# Refining a Minibinder Against a TerB Family Protein

The target was a TerB family tellurite resistance protein from a Hydrogenedentes bacterium. Its binding site combined a loop with exposed backbone and a helical surface where nonpolar side chains lay among charged ones.

Target sequence: MLGSWFKKADPGEQKETREKRLQRAVCMLLLEAAAADNTLDPAETDRAAETLRGKFGLDDDEVRDLFDACAAAREGSVGLFEHTNTVNQRFTQEERVWMMEELWRVFLADGVLSAHEDHLAHRFMDLLRLNHRQFIDAKLRARGV

Starting sequence of the 68-residue minibinder: MLEQFMDERGRINAQKLERYMDENFTPEEAEAFIQRQLAEYEAKNGEDLGVPLTLMYILARFLRRKAQ

This is the structural model for those sequences.
């Protein structure tokens, strides 16, 4: 039975709250990080799920619904600016640093950082309006140093 | 069956899986195929979300592309 895995938002749910829009934006950023190389690593996807559960207090079903909604939205690289704008409107500087740290955790989840992932990480730094010190410190914390 | 789309580190090659589905299935058949893979995986692994979420994301991306 896979209905809950493919469930799309009903028309009435399209009037989503600002909180749901923020959750979707964060999910989209994490999925962009996890999908950076066209090789989707379940370890990176699982890390993204843990991040959403911890930040927003979501249970497993809510995370599945959120992923489903993100997949249905079909966000490309142009959509990245929109999602970071949503995050920037709602997050403090400290929360944007946290967001960068979680993006690093996704990129580093399998222990390998590709050149493409490194380039995408730098785009996130710029879009989240972080300086280089904050960017590097977040990376070191994600590595556990 | 999933193993042929996974590398030795357990990563799923989304492009390879999408190409396989495009070459072998209608959209409805591709959905059924992924649903079977999910059911079999969940029966063996229970609480793991990583693989199910990854397959769901790949299927949704595939179906949306075919609908356009």
């Amino acid at each position: 039975m896979l209905g809950s895995w493919f469930k799309k938002a009903d028309p009435g749910e399209q009037k989503e709250t600002r909180e749901k829009r923020l959750q979707r934006a964060v999910c989209m950023l994490l999925l962009e990080a996890a999908a950076a190389d066209n090789t989707l690593d379940p370890a990176e996807t699982d890390r993204a799920a843990e991040t959403l559960r911890g930040k927003f207090g979501l249970d497993d079903d809510e995370v599945r619904d959120l992923f489903d909604a993100c997949a249905a939205a079909r966000e490309g690289s142009v959509g990245l600016f929109e999602h970071t704008n949503t995050v920037n409107q709602r997050f403090t500087q400290e929360e944007r640093v946290w967001m960068m740290e979680e993006l690093w955790r996704v990129f580093l989840a399998d222990g390998v950082l590709s050149a493409h992932e490194d380039h995408l990480a730098h785009r996130f730094m710029d879009l989240l309006r972080l300086n280089h010190r904050q960017f590097i410190d977040a990376k070191l914390r994600a590595r556990g140093v | 069956m999933l193993e042929q789309f996974m590398d030795e580190r357990g990563r799923i090659n989304a492009q390879k899986l999408e190409r396989y589905m495009d070459e072998n299935f209608t959209p409805e058949e591709a959905e059924a195929f992924i649903q079977r893979q999910l059911a079999e995986y969940e029966a063996k692994n229970g609480e793991d979300l990583g693989v199910p979420l990854t397959l769901m994301y790949i299927l949704a991306r595939f179906l949306r592309r075919k609908a356009q």

All structures and binding outcomes were computed predictions, not measurements.

At the start, binder Ile12 and Ala14 formed backbone hydrogen bonds with target loop residues Leu40 and Asn38, respectively. The binder's third helix supplied most of the packing, notably through Leu53, Thr54 and Tyr57. Each round mutated the best design so far. Mutated residues always belong to the binder, and target residues are labelled as such.

## Round 1: Met56 to Ile

Introducing Ile in place of Met56 was predicted to leave binding about the same. Both side chains at this third-helix position only grazed target Asp68, although binder Ala14 lost its packing against target Leu40. The starting design was retained.

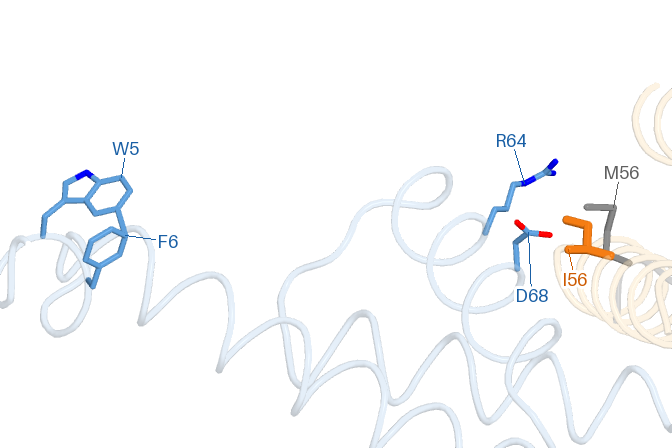
Met56 to Ile near target Arg64 and Asp68, with the old side chain gray, the new one orange and target residues blue. Here and below, any dashes link polar atoms that lie close in one sampled model; the text goes by what most predictions agree on, which may be fewer bonds.

## Round 2: Gly10 to Leu

For Gly10 to Leu, the predicted effect on binding was unfavorable. This loop glycine had only brushed target Pro42, and the variant could not be placed reliably on the target. Glycine allows backbone angles that leucine disfavors, which the loop may have needed. Gly10 stayed.

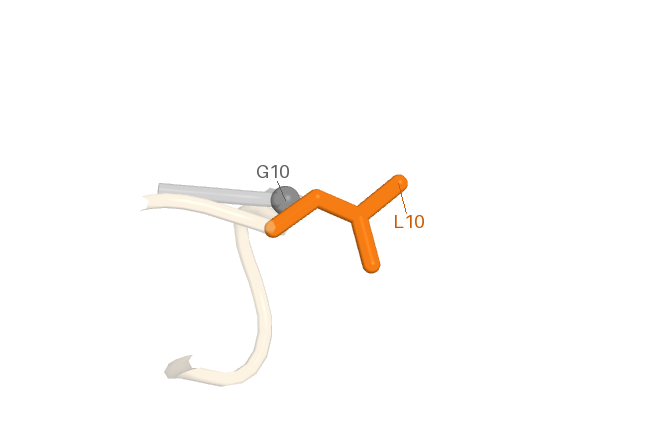
Gly10 to Leu, with no target residue near enough to draw.

## Round 3: Leu49 to Arg

With Leu49 to Arg, predicted binding rose sharply. At the start of the third helix, leucine had rested against target Asp60, a poor partner for a hydrocarbon. Arginine formed a salt bridge with that carboxylate, which probably outweighed its proximity to the positive target Arg53.

Like-charge pairings also disappeared between binder Asp48 and target Asp46, and between binder Arg64 and target Arg74. This variant became the best design so far.

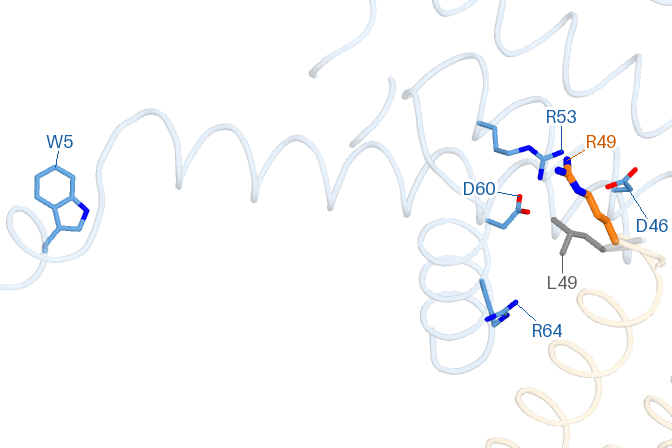
Leu49 to Arg among target Asp46, Arg53, Asp60 and Arg64.

## Round 4: Arg49 to Tyr and Gly50 to Ala

The variant carrying Arg49 to Tyr and Gly50 to Ala lost predicted affinity. Ala50 added third-helix packing against target Pro42 and Asp46, but Tyr49 found no lasting partner. The extra packing apparently could not replace the salt bridge to target Asp60, and neither mutation was kept.

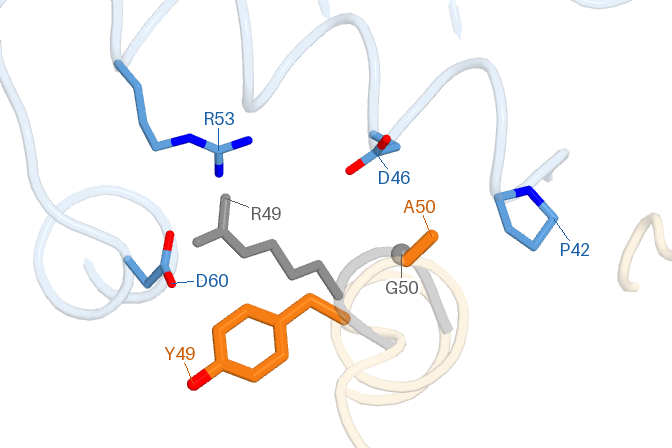
Arg49 to Tyr and Gly50 to Ala near target Pro42, Asp46, Arg53 and Asp60.

## Round 5: Thr54 to Ile and Met56 to Ile

Together, Thr54 to Ile and Met56 to Ile improved the computed affinity. Thr54 had packed against target Leu40 and hydrogen-bonded to target Thr45. Ile54 gave up that bond but lay against target Leu40, Pro42 and Thr45, a patch suited to a nonpolar side chain. Ile56 now met target Arg64 and Asp68, while binder Glu42 gained a salt bridge to target Arg64.

The neutral result of round 1 suggested that Ile54 mattered more, but it was never tested alone. Both mutations were carried forward.

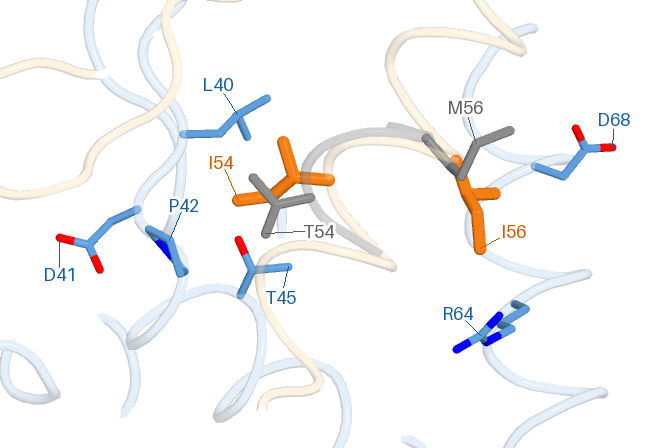
Thr54 to Ile and Met56 to Ile beside target Leu40, Pro42, Thr45, Arg64 and Asp68.

## Round 6: Ile12 to Leu, Pro52 to Gln and Ile58 to Asp

Introducing Ile12 to Leu, Pro52 to Gln and Ile58 to Asp was predicted to lower binding greatly. In the loop, Leu12 preserved the backbone hydrogen bond to target Leu40. In the third helix, Gln52 made no persistent contact, and Asp58 lost most of isoleucine's packing against target Leu40. Binder Glu42 also lost its salt bridge.

A carboxylate beside a nonpolar side chain was a plausible cause, though not an isolated one. The set was discarded.

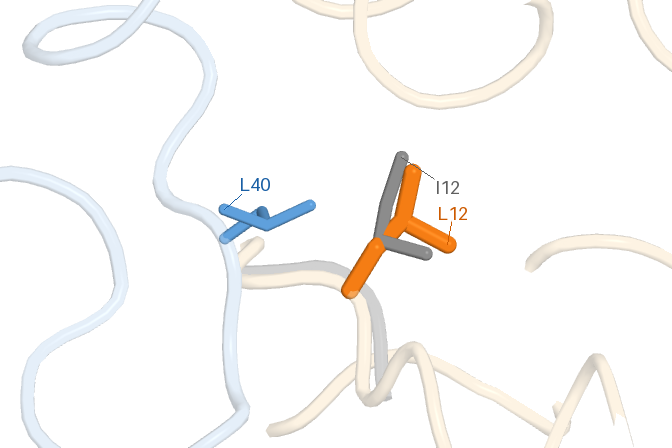
Ile12 to Leu beside target Leu40.

## Round 7: Arg61 to Asn

For Arg61 to Asn, the computed verdict on binding was unfavorable. Arg61, late in the third helix, had formed a salt bridge with target Glu75, which the shorter, neutral asparagine scarcely reached. New contacts from binder Tyr57 to target Leu40 and Arg74 apparently did not compensate, and Arg61 remained.

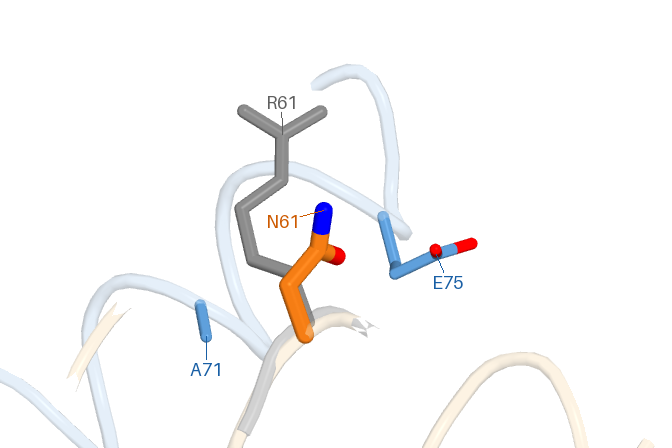
Arg61 to Asn near target Ala71 and Glu75.

## Round 8: Val51 to Glu

With Val51 to Glu, predicted binding fell steeply. Valine had packed from the third helix against target Pro42, whereas the variant had no dependable bound arrangement. A proline ring offers a carboxylate no compensation for lost water, which may explain the result. Val51 was kept.

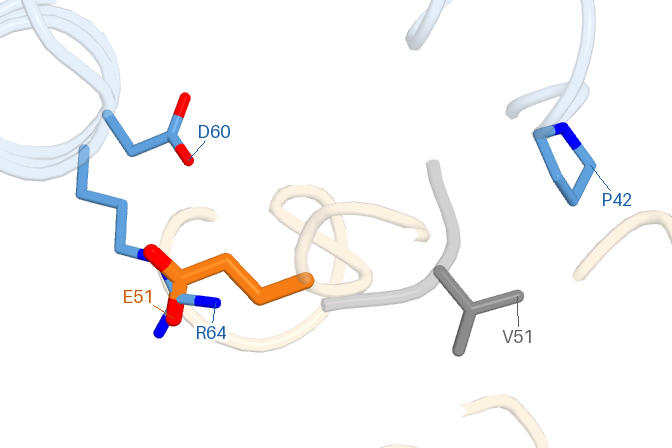
Val51 to Glu, overlaid on the earlier design's pose, with target Pro42, Asp60 and Arg64.

## Round 9: Leu53 to Tyr and Ile58 to Trp

The variant with Leu53 to Tyr and Ile58 to Trp lost much of its predicted affinity. Leu53 had nestled among target Thr45, Val63, Arg64 and Phe67, and Ile58 against target Leu40. No convincing complex emerged, perhaps because the larger rings disturbed the seating of the third helix. Both mutations were dropped.

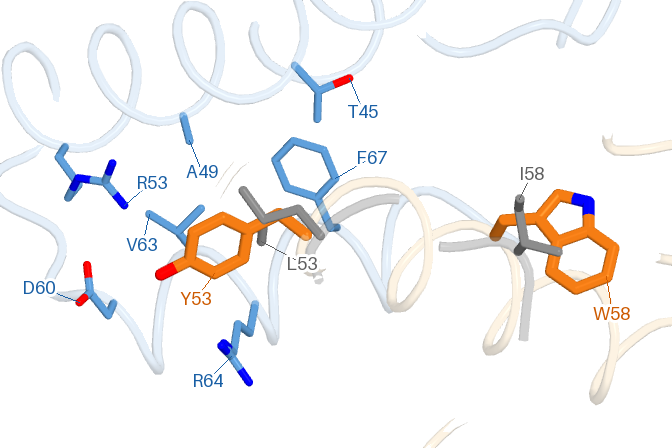
Leu53 to Tyr and Ile58 to Trp, overlaid on the earlier pose, with target Thr45, Val63, Arg64 and Phe67.

## Round 10: Arg11 to Tyr and Ile54 to Asp

Arg11 to Tyr with Ile54 to Asp greatly weakened the computed affinity. Loop residue Arg11 had lain against target Asp41, and Ile54 against target Leu40, Pro42 and Thr45. The variant's placement was uncertain, but either removing a positive charge near an aspartate or adding a negative one to a largely nonpolar patch could have hurt. Neither was retained.

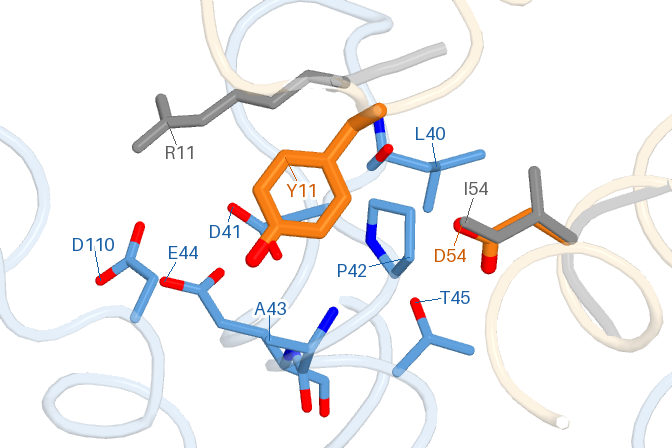
Arg11 to Tyr and Ile54 to Asp, overlaid on the earlier pose, with target Leu40, Asp41, Pro42 and Thr45.

## Round 11: Lys44 to Arg

Introducing Arg in place of Lys44 was predicted to leave binding essentially intact. The swap conserved the charge at a second-helix position where neither residue engaged the target consistently. Added packing elsewhere, including binder Gln15 against target Asn38, brought no clear benefit, and Lys44 stayed.

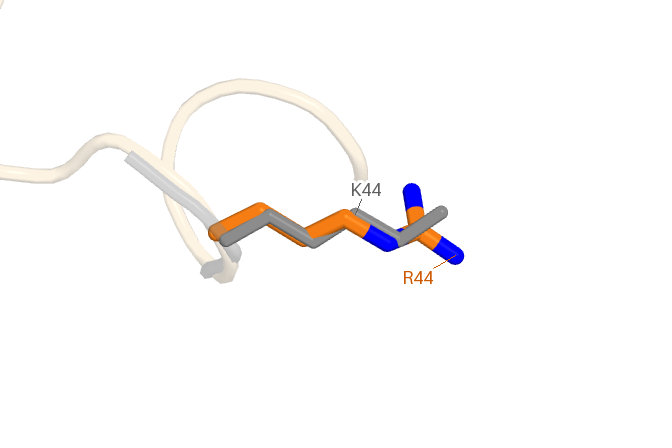
Lys44 to Arg, with no target residue close enough to show.

## Round 12: Asn13 to Leu and Glu42 to Tyr

For Asn13 to Leu with Glu42 to Tyr, the binding prediction was strongly unfavorable. Loop residue Asn13 had only skimmed target Asn38, while Glu42 in the second helix had paired with target Arg64. The variant lacked a reliable pose and was set aside. Tyrosine could not preserve the salt bridge, and leucine may have unsettled the loop.

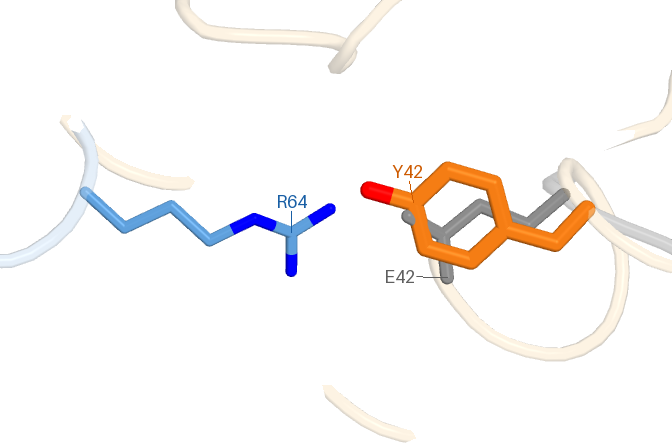
Glu42 to Tyr, overlaid on the earlier pose, beside target Arg64.

## Round 13: Ile12 to Asn, Arg49 to Ser and Ile56 to Leu

With Ile12 to Asn, Arg49 to Ser and Ile56 to Leu, predicted binding dropped sharply. Ile12 had bonded to the backbone of target Leu40, and Ile56 had packed against target Arg64 and Asp68. In this model of the best design so far, Arg49 bridged to target Asp46 and Glu50, suggesting a choice of acidic partners.

Losing that charge may have contributed, but the variant could not be positioned with confidence and the effects were inseparable. It was rejected.

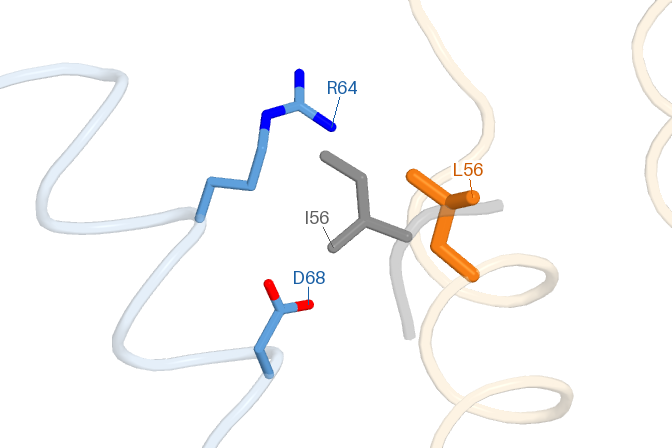
Ile56 to Leu near target Arg64 and Asp68.

## Round 14: Leu53 to Tyr, Ile58 to Thr and Arg64 to Leu

The variant combining Leu53 to Tyr, Ile58 to Thr and Arg64 to Leu suffered a large loss of predicted affinity. All three original residues had packed from the third helix: Leu53 in the pocket around target Phe67, Ile58 against target Leu40, and binder Arg64 against target Ala72. With no trustworthy pose for the variant, the contacts could not single out a cause. None of the mutations was kept.

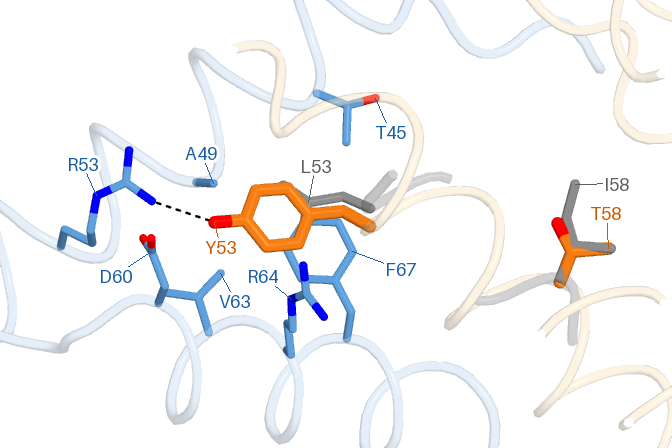
Leu53 to Tyr and Ile58 to Thr, with target Thr45, Val63, Arg64 and Phe67.

## Round 15: Asn45 to His, Glu47 to Pro and Asp48 to Ser

Asn45 to His, Glu47 to Pro and Asp48 to Ser together improved the computed affinity. These positions, at the end of the second helix and in the following loop, had no stable target contacts before or after. Elsewhere, binder Tyr57 gained packing against target Leu40, and binder Glu42 lost its salt bridge to target Arg64.

The contacts did not readily explain the gain. Proline may have stiffened the loop, or shedding negative charge may have suited the acidic site. All three mutations were carried forward.

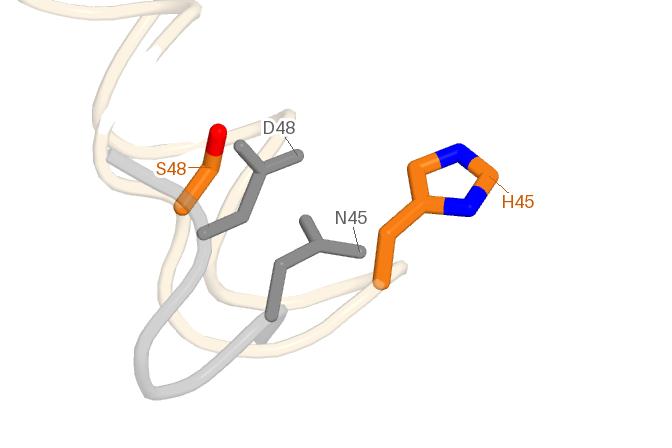
Asn45 to His and Asp48 to Ser, with no target residue within drawing distance.

## Round 16: Leu53 to Glu and Ala60 to Arg

Introducing Leu53 to Glu and Ala60 to Arg in the third helix was predicted to lower binding severely. Arg60 kept alanine's packing against target Asp68, added a salt bridge to it and reached target Ala71. Glu53, however, held on to target Phe67 while losing target Thr45, Val63 and Arg64. Putting a charge in this pocket probably cost more than the new bridge returned, and the pair was discarded.

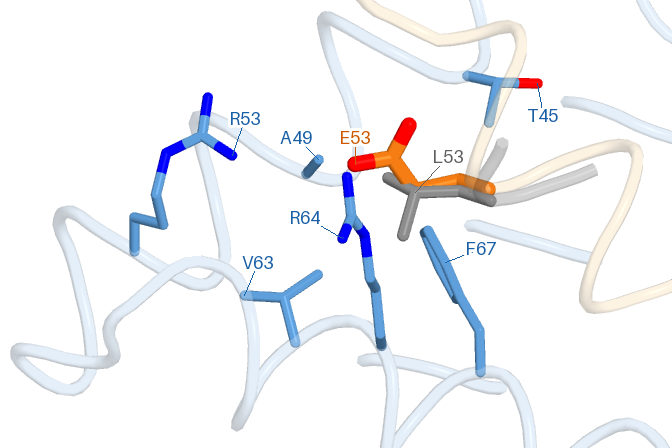
Leu53 to Glu among target Thr45, Val63, Arg64 and Phe67.

## Round 17: Leu53 to Tyr, Ile54 to Val and Arg61 to Ser

For Leu53 to Tyr, Ile54 to Val and Arg61 to Ser, the predicted effect on binding was highly unfavorable. Tyr53 retained leucine's partners, reached target Ala49 and hydrogen-bonded to target Arg53 and Asp60. Val54 touched the same residues as isoleucine. Target Glu75, however, lost both its salt bridge from position 61 and its hydrogen bond from binder Tyr57.

That loss echoed round 7, though tyrosine or valine may have carried costs of their own. Extra contacts at one position did not ensure a better design, and the variant was dropped.

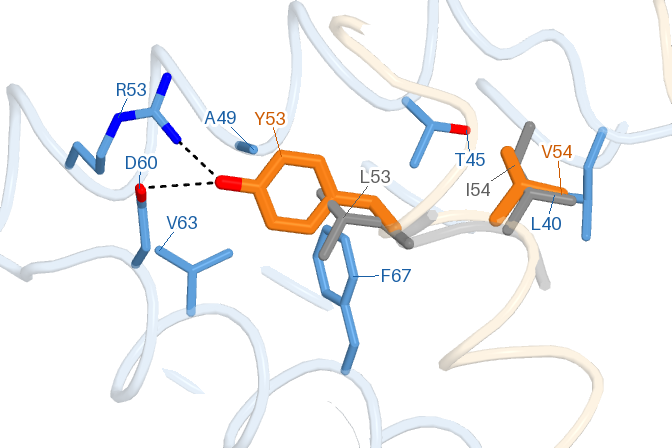
Leu53 to Tyr and Ile54 to Val near target Leu40, Thr45, Ala49, Arg53, Asp60 and Phe67.

## Round 18: Val51 to Trp and Tyr57 to Lys

The variant with Val51 to Trp and Tyr57 to Lys had far lower predicted affinity. Val51 had rested on target Pro42, while Tyr57 had packed against target Leu31, Leu40, Cys70 and Ala71 and hydrogen-bonded to target Glu75. No well-defined complex was obtained. Lysine probably could not replace the aromatic ring, and tryptophan may have been too bulky. Neither was adopted.

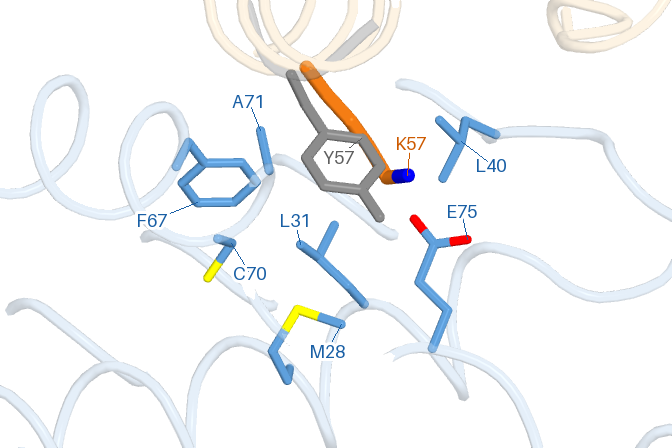
Tyr57 to Lys, overlaid on the earlier pose, with target Leu31, Leu40, Cys70, Ala71 and Glu75.

## What the target wants from a binder

The best design overall came from round 15 and was predicted to bind far better than the start, with a confidently modelled interface. It carried Asn45 to His, Glu47 to Pro, Asp48 to Ser, Leu49 to Arg, Thr54 to Ile and Met56 to Ile.

Final sequence: MLEQFMDERGRINAQKLERYMDENFTPEEAEAFIQRQLAEYEAKHGPSRGVPLILIYILARFLRRKAQ

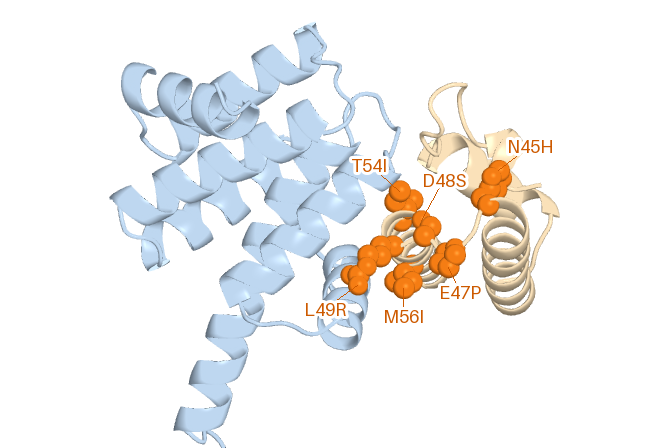
The final complex, with the target pale blue, the binder pale orange and side chains that differ from the start as orange spheres.

The predictions favored a helix with a nonpolar center: binder Val51 and Ile54 against the target loop around Pro42, binder Leu53 beside target Val63 and Phe67, and the binder's aromatic Tyr57 between target Leu31, Leu40 and Ala71. Long, positive side chains were favored on either side, with binder Arg49 reaching target Asp60 and binder Arg61 reaching target Glu75. Backbone hydrogen bonds from binder Ile12 and Ala14 completed the interface, and glycine was preferred to leucine at nearby position 10.

The predictions argued against removing either arginine or placing glutamate at binder position 51. Acidic residues at 53, 54 or 58, tyrosine at 53, tryptophan at 51 or 58, and lysine at 57 also appeared only in much poorer designs, although always alongside other mutations. Overall, the modelled target favored closely fitted nonpolar packing in the middle of the site and complementary charge at its edges.